Researcher: The target is a bacterial DUF433 domain-containing protein, with this sequence: MFQPTQYNLIQKTPGVCGGNARIRDTRIPVWTLVSFRQQGVSEQELLENYPGLNQQDLTAAWSYYAQHSAEIDQIIADDN

The starting minibinder is: MRRRKVREIARMLLELGKAILEGDAASIERLAEKGRRLGISEEEFERFARKFRRRLRFFGGPSPDSPEARAFERDIRIQARIDARRLARRLR

Computed backbone of the complex, before any changes:
Amino acid sequence: MFQPTQYNLIQKTPGVCGGNARIRDTRIPVWTLVSFRQQGVSEQELLENYPGLNQQDLTAAWSYYAQHSAEIDQIIADDN
Amino acid sequence: MRRRKVREIARMLLELGKAILEGDAASIERLAEKGRRLGISEEEFERFARKFRRRLRFFGGPSPDSPEARAFERDIRIQARIDARRLARRLR
């Protein structure tokens, strides 16, 4: 069964979201999703608040965080 | 559970985020007064204001009617609910 790989699920674009990693072409930063999860927001509540996102988008955000934790942790710390 | 108090705090924090987005200093002052009536200290109110100003910088955007502003408002709506629940627990 052919399953197309979704390329560019995580993008950095100068001038958008401060140049921070974001979901596809949206204005939803990875760091925000990670921060809300750490504050106790469930994945289901995230999808309800971001109706343009799907589970694949969330999975991509968590994979990005796992590989770029120092970057994301610093942004979250700076927000506090 | 005091859900009404949580909703009042969340609404106040969302209004603060919108006032910051619009640069409406008079509304920020009135919201500081409302916060005091809800039991929020001046220091706590200033912490929320600083957090929301930092968030606004992350989203960027040329105007309050932009997609960036809408993204900021969505972010602040979620954050305000979280902060309101946390604050309501401390105030009780």
């Amino acid at each position: 069964m052919f399953q197309p790989t979704q390329y560019n699920l995580i993008q950095k674009t100068p001038g958008v979201c401060g140049g921070n990693a974001r979901i596809r072409d949206t204005r939803i930063p990875v760091w925000t999703l990670v921060s809300f999860r750490q504050q106790g927001v469930s994945e289901q509540e995230l999808l309800e608040n971001y109706p343009g996102l799907n589970q694949q988008d969330l999975t991509a955000a968590w994979s990005y965080y796992a590989q770029h934790s120092a970057e994301i942790d610093q942004i979250i710390a700076d927000d506090n | 559970m005091r859900r009404r108090k949580v909703r009042e705090i969340a609404r106040m924090l969302l209004e603060l985020g919108k006032a910051i987005l619009e640069g409406d200093a008079a509304s920020i002052e009135r919201l500081a007064e409302k916060g005091r009536r809800l039991g929020i200290s001046e220091e706590e109110f200033e912490r929320f204001a600083r957090k929301f100003r930092r968030r606004l910088r992350f989203f960027g955007g040329p105007s309050p009617d932009s997609p960036e502003a809408r993204a900021f408002e969505r972010d602040i709506r979620i954050q305000a609910r979280i902060d309101a629940r946390r604050l309501a627990r401390r105030l009780r």

Modeller: The structures and binding outcomes here all come from computation, not measurement.

Researcher: What does A71V+I82E do to the binder?

Modeller: Computed binding goes down sharply. Both replacements are in helix 4. V71 leans on target R27, which the alanine only grazes. I82 rests against target F36, Q39 and V41, whereas E82 keeps only V41. A carboxylate probably suits that largely nonpolar patch poorly, though the two replacements cannot be judged separately.

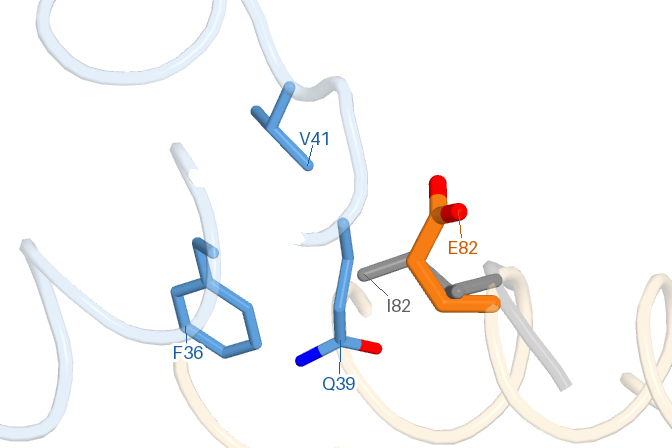
I82E, with the old side chain in gray, the new one in orange and target F36, Q39 and V41 in blue. Dashes in these pictures mark polar contacts in a single prediction; the text follows the consensus of the predictions, so the two can differ.

Researcher: How does D75A fare, in the same helix?

Modeller: The modelled interaction is about as strong as before, so the starting design remains the running best. Binder D75 only brushes target T32 and F36, while alanine settles against F36. The aspartate seems to contribute little, and a methyl group may be too small to add much.

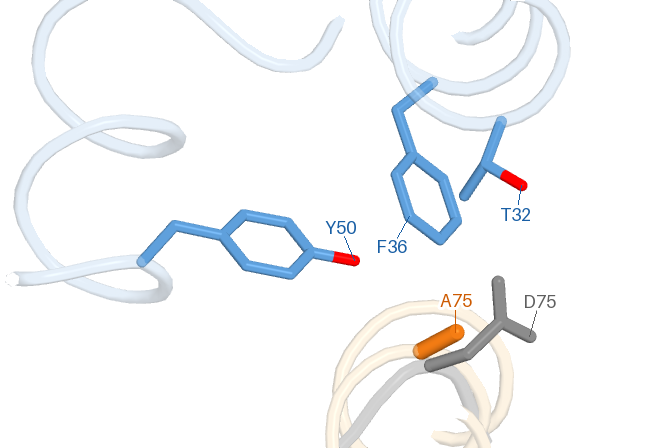
D75A, with target T32, F36 and Y50.

Researcher: And binder Q79N?

Modeller: It underperforms in silico by a wide margin. Glutamine lies against target F36 and hydrogen-bonds to target Q39. Asparagine keeps the F36 contact but loses the bond, probably because its amide sits on a side chain one carbon shorter. Binder F58 also shifts, losing its contacts with target G18 and I75.

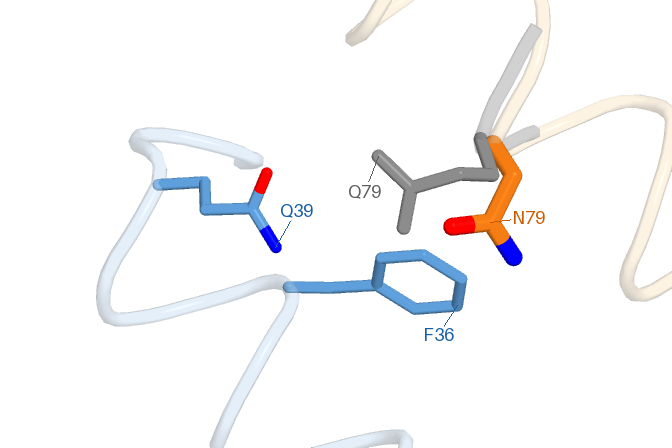
Q79N, with target F36 and Q39.

Researcher: What about F58L, in helix 3?

Modeller: It is predicted to strengthen binding and becomes the running best. Leucine keeps the phenylalanine's contacts with target W31 and I75 and adds target D79, while its backbone hydrogen bond moves from target G18 to N20. Binder E68, A71 and D75 also gain contacts, so the smaller hydrophobic side chain may let both helices seat better.

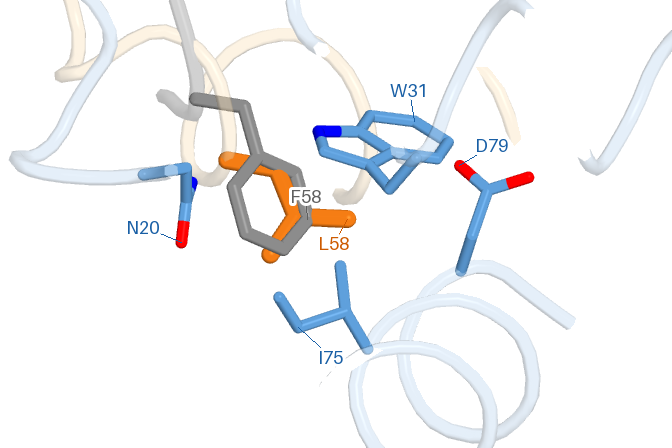
F58L, with target N20, W31, I75 and D79.

Researcher: With L58 in place, what does E68H do?

Modeller: The modelled interaction gets weaker. E68, in helix 4, touches target C17 and forms a salt bridge with target R27. Histidine instead meets target V16 and hydrogen-bonds to the backbone of G15. Those contacts apparently cannot make up for losing the charge pair, and binder L58 also loses its bond to target N20.

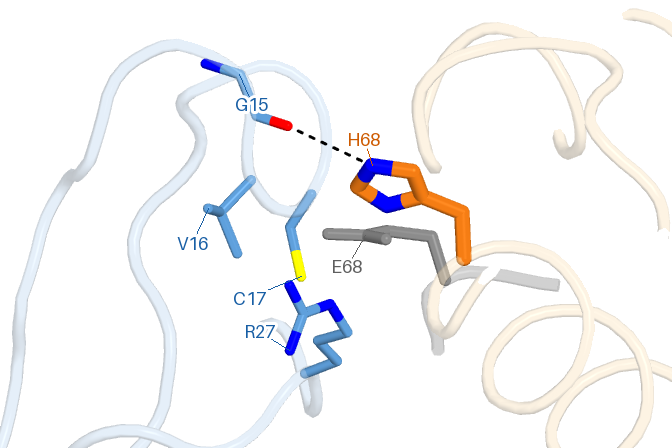
E68H, with target G15, V16, C17 and R27.

Researcher: What happens with F59H?

Modeller: Computed binding goes down. F59, in helix 3, lies against target P29 and W31, both good partners for a nonpolar ring. The smaller, more polar histidine finds no lasting hold on the target, which suggests that this site needs a hydrophobic face.

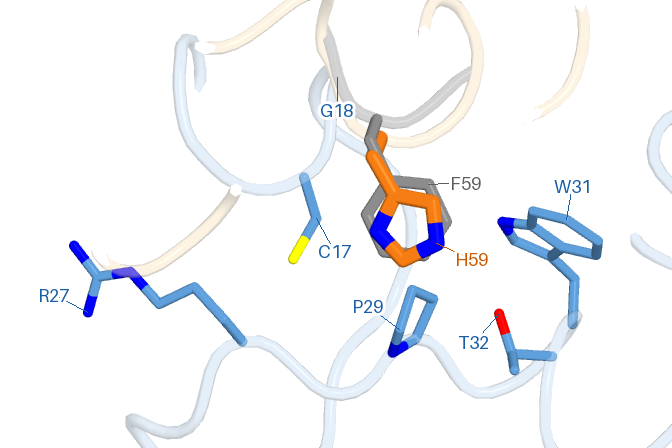
F59H, with nearby target residues including P29 and W31.

Researcher: How does E68L compare?

Modeller: This mutant underperforms the running best in silico. Leucine cannot form the salt bridge, scarcely reaches target R27 and loses target C17. Binder D65 pairs with R27 instead, without rescuing the result. As with histidine, the likely cost is the missing negative charge at position 68.

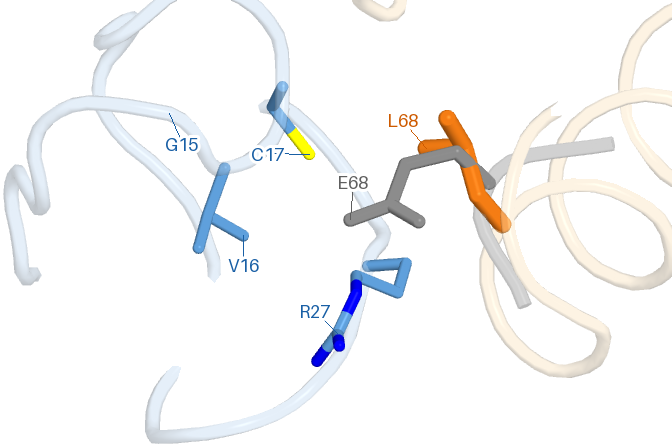
E68L, with target G15, V16, C17 and R27.

Researcher: And R53E, in helix 3?

Modeller: Computed binding is essentially unchanged, and the replacement is not kept. Neither side chain engages the target consistently, which probably explains why even a charge reversal is tolerated.

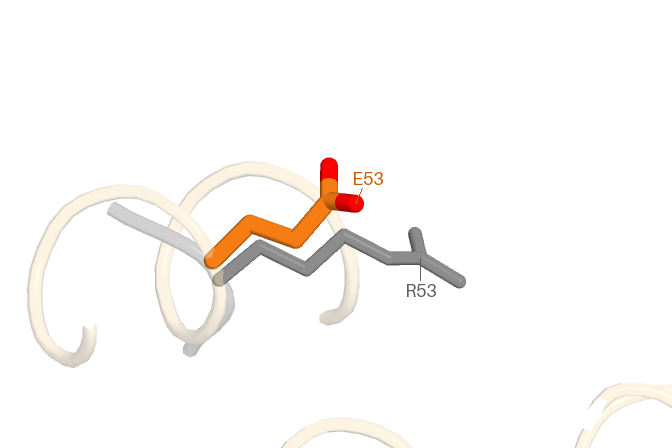
R53E, with no target residue near enough to be drawn.

Researcher: What does R81M do, in helix 4?

Modeller: It performs about level with the running best in silico and is not adopted. R81 forms a salt bridge with target E45 and a hydrogen bond with target N49, and methionine gives up both. They may be worth little because such polar contacts compete with water, although a new backbone bond between binder F59 and target G18 could also compensate.

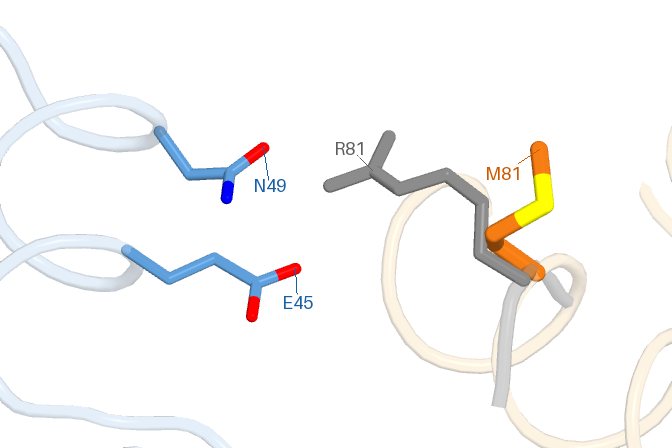
R81M, with target E45 and N49.

Researcher: What about F59Y+G60F?

Modeller: The pair is predicted to weaken binding greatly. Tyrosine keeps target P29 and hydrogen-bonds to T32, but loses W31. In the adjoining binder loop, F60 presses against target G18, which glycine hardly touches. Binder L58 also loses its bond to target N20. The added hydroxyl, the extra bulk or the loss of glycine's flexibility could be responsible.

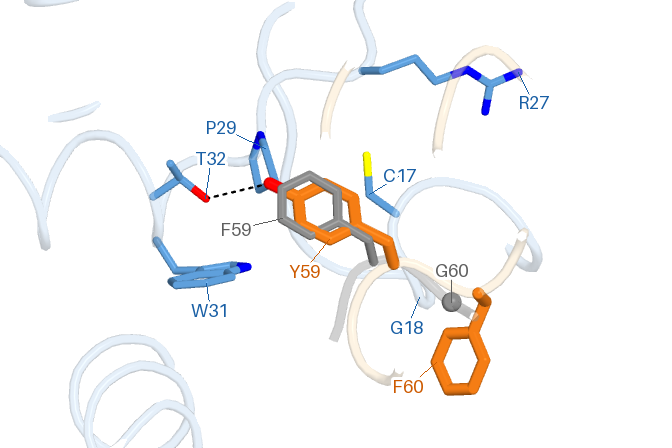
F59Y+G60F, with target residues including G18, P29, W31 and T32.

Researcher: How does R54M+L58F turn out?

Modeller: The modelled interaction weakens. In helix 3, methionine trades the arginine's hydrogen bond to the backbone of target N80 for a contact with target D79. F58 retains all of leucine's partners and adds target D78, so more contact need not mean a better fit. The result agrees with the earlier preference for leucine, but M54 may share the blame.

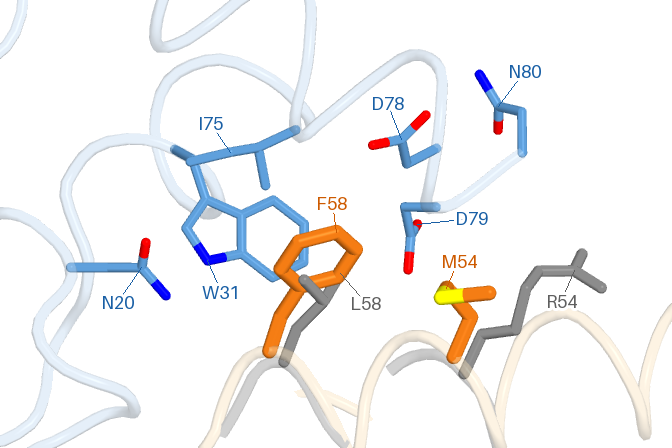
R54M+L58F, with target N20, W31, I75, D78, D79 and N80.

Researcher: And R81K?

Modeller: Predicted binding holds about steady, and the running best stands. Lysine preserves the positive charge but keeps neither the salt bridge to target E45 nor the bond to target N49. Again, those links appear dispensable.

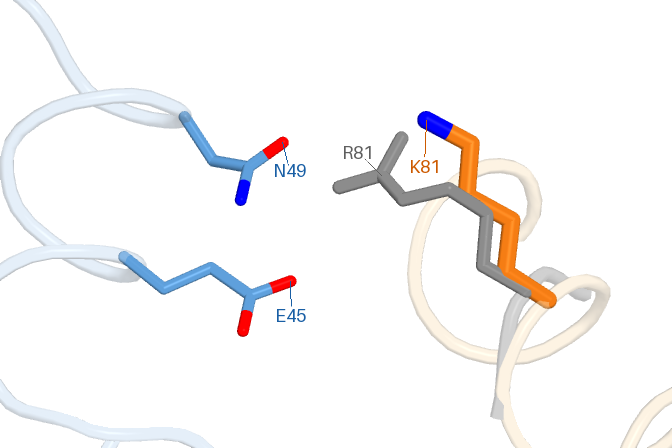
R81K, with target E45 and N49.

Researcher: What comes of R77K+Q79F, both in helix 4?

Modeller: Computed binding falls steeply. Binder position 77 stays clear of the target with either side chain. Binder F79 still meets target F36 but cannot hydrogen-bond to Q39, and binder L58 and F59 lose contacts too. Given the asparagine result, position 79 is the likelier cause, though this mutant does not isolate it.

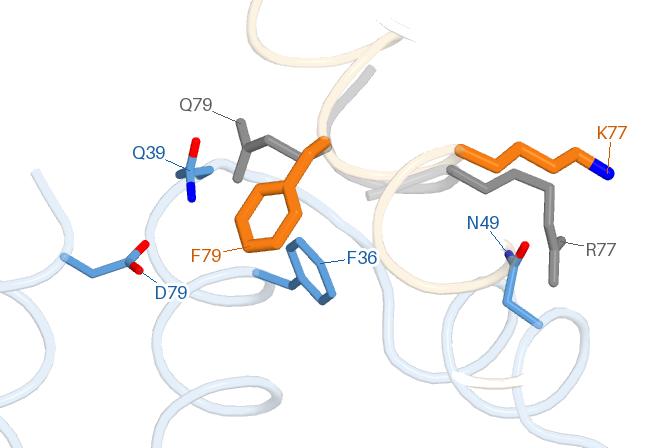
R77K+Q79F, with target F36, Q39, N49 and D79.

Researcher: What about P67Y+I82H?

Modeller: This mutant underperforms badly in silico. Tyrosine touches target R27, as proline does near the start of helix 4. H82 keeps target V41 but loses F36 and Q39, just as E82 does, and a new salt bridge from binder R85 to target E45 does not offset the changes. Position 82 plausibly needs a nonpolar side chain, but removing the proline may matter too.

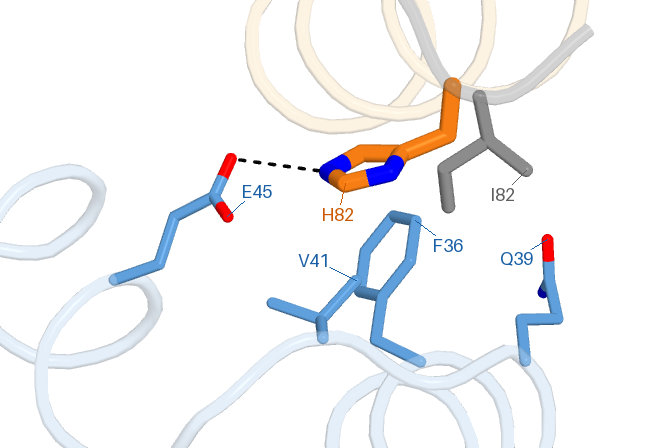
I82H, with target F36, Q39, V41 and E45.

Researcher: How does R74E do, in helix 4?

Modeller: It outperforms the running best in silico and takes its place. Both side chains lie against target Y50, and a few contacts elsewhere disappear, so the contacts do not explain the gain. One possibility is that glutamate eases charge repulsion within this arginine-rich binder.

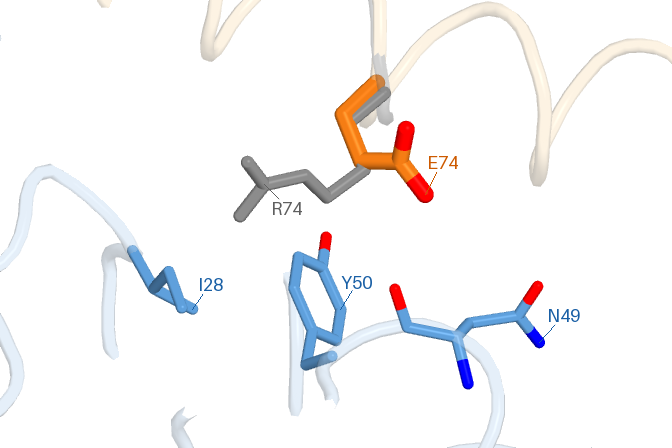
R74E, with target I28, N49 and Y50.

Researcher: With L58 and E74 carried forward, what does E68D+D75H do?

Modeller: The modelled interaction gets stronger, making this the running best. D68 keeps the salt bridge to target R27 and hydrogen-bonds to the backbone of target C17. Binder H75 retains the hydrogen bond to target T32 that aspartate makes in the preceding design, and its ring also nestles against target W31, T32 and F36. A shorter acid and a polar ring both look well suited, but neither can claim the gain alone.

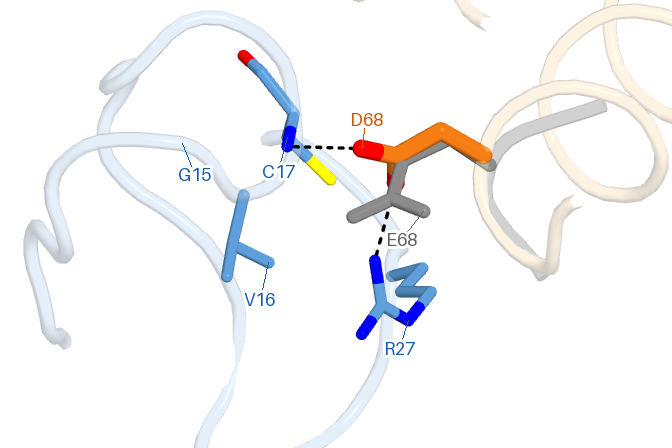
E68D, with target G15, V16, C17 and R27.

Researcher: On that background, what about R54K?

Modeller: Computed binding hardly moves, so the arginine stays. Binder R54 now forms salt bridges with target D78 and D79, whereas lysine only skims them. These residues lie near the target's C-terminus, where flexibility may limit the value of a charge pair.

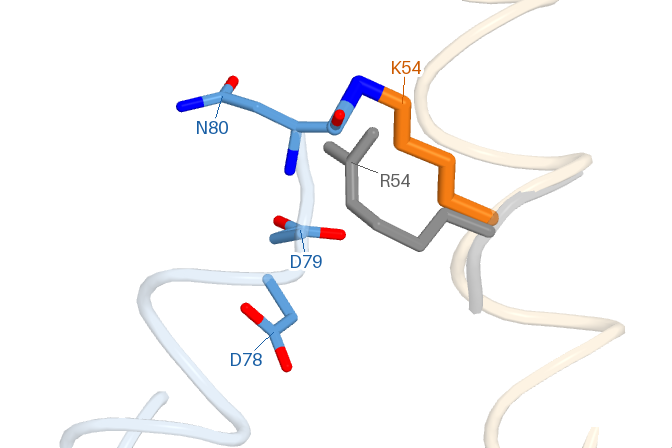
R54K, with target D78, D79 and N80.

Researcher: And R54H?

Modeller: No real change in binding is predicted, and the running best stands. Histidine makes only glancing contact with target I75, D78 and D79. Losing the salt bridges again seems to cost little.

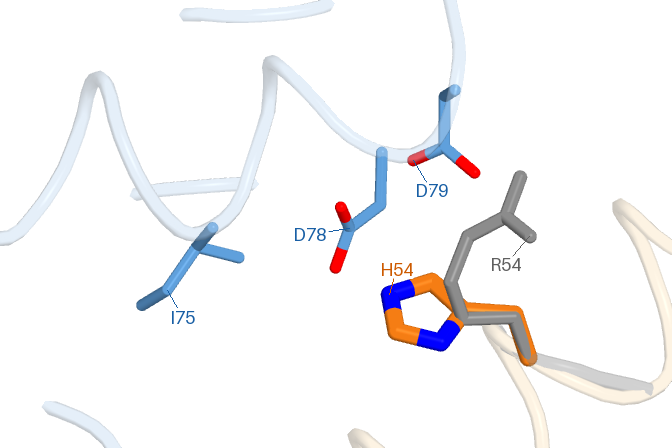
R54H, with target I75, D78 and D79.

Researcher: What does R81I do?

Modeller: The modelled interaction stays about the same, and the replacement is not kept. Here binder R81 has only its hydrogen bond to target N49, which isoleucine gives up without finding another partner. As with methionine and lysine, the position appears tolerant.

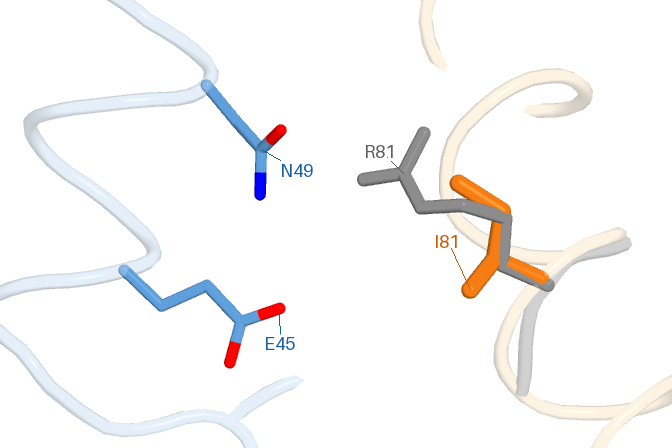
R81I, with target E45 and N49.

Researcher: Which design is best overall?

Modeller: The one carrying F58L+E68D+R74E+D75H, which has a confidently modelled interface and far outperforms the starting design in silico. Its sequence is: MRRRKVREIARMLLELGKAILEGDAASIERLAEKGRRLGISEEEFERFARKFRRRLRLFGGPSPDSPDARAFEEHIRIQARIDARRLARRLR

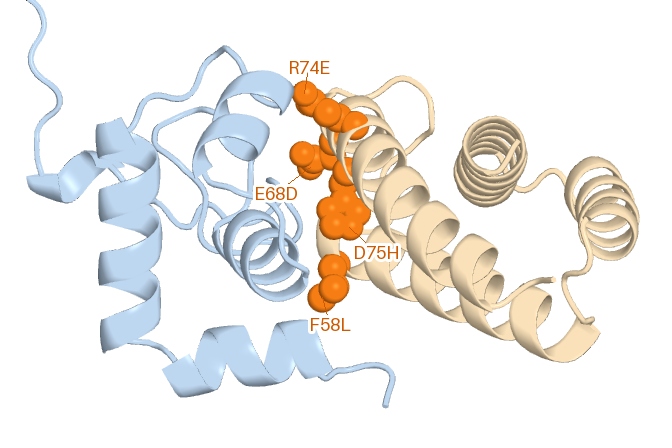
The final complex, with the target in pale blue, the binder in pale orange and the side chains that differ from the start as orange spheres.

Researcher: What does this target want from a binder?

Modeller: The predictions favor hydrophobic contact around target P29, W31, F36, V41 and I75, supported by a few well-placed polar groups. In binder helix 3, that means leucine at 58 and phenylalanine at 59. In helix 4, it means an acid at 68 facing target R27, a glutamine at 79 that reaches target Q39, and probably isoleucine at 82. Glutamate is preferred to arginine at 74, and histidine at 75 fits between target W31, T32 and F36, though its benefit appears only together with D68.

Binder positions 53, 54 and 81 tolerate the single replacements tried, even where salt bridges vanish. The predictions argue against removing the charge at 68, shortening the side chain at 79 or putting histidine at 59. Less certainly, since the evidence comes from paired replacements, they also disfavor polar residues at 82, phenylalanine at 79 and added bulk at 59 and 60.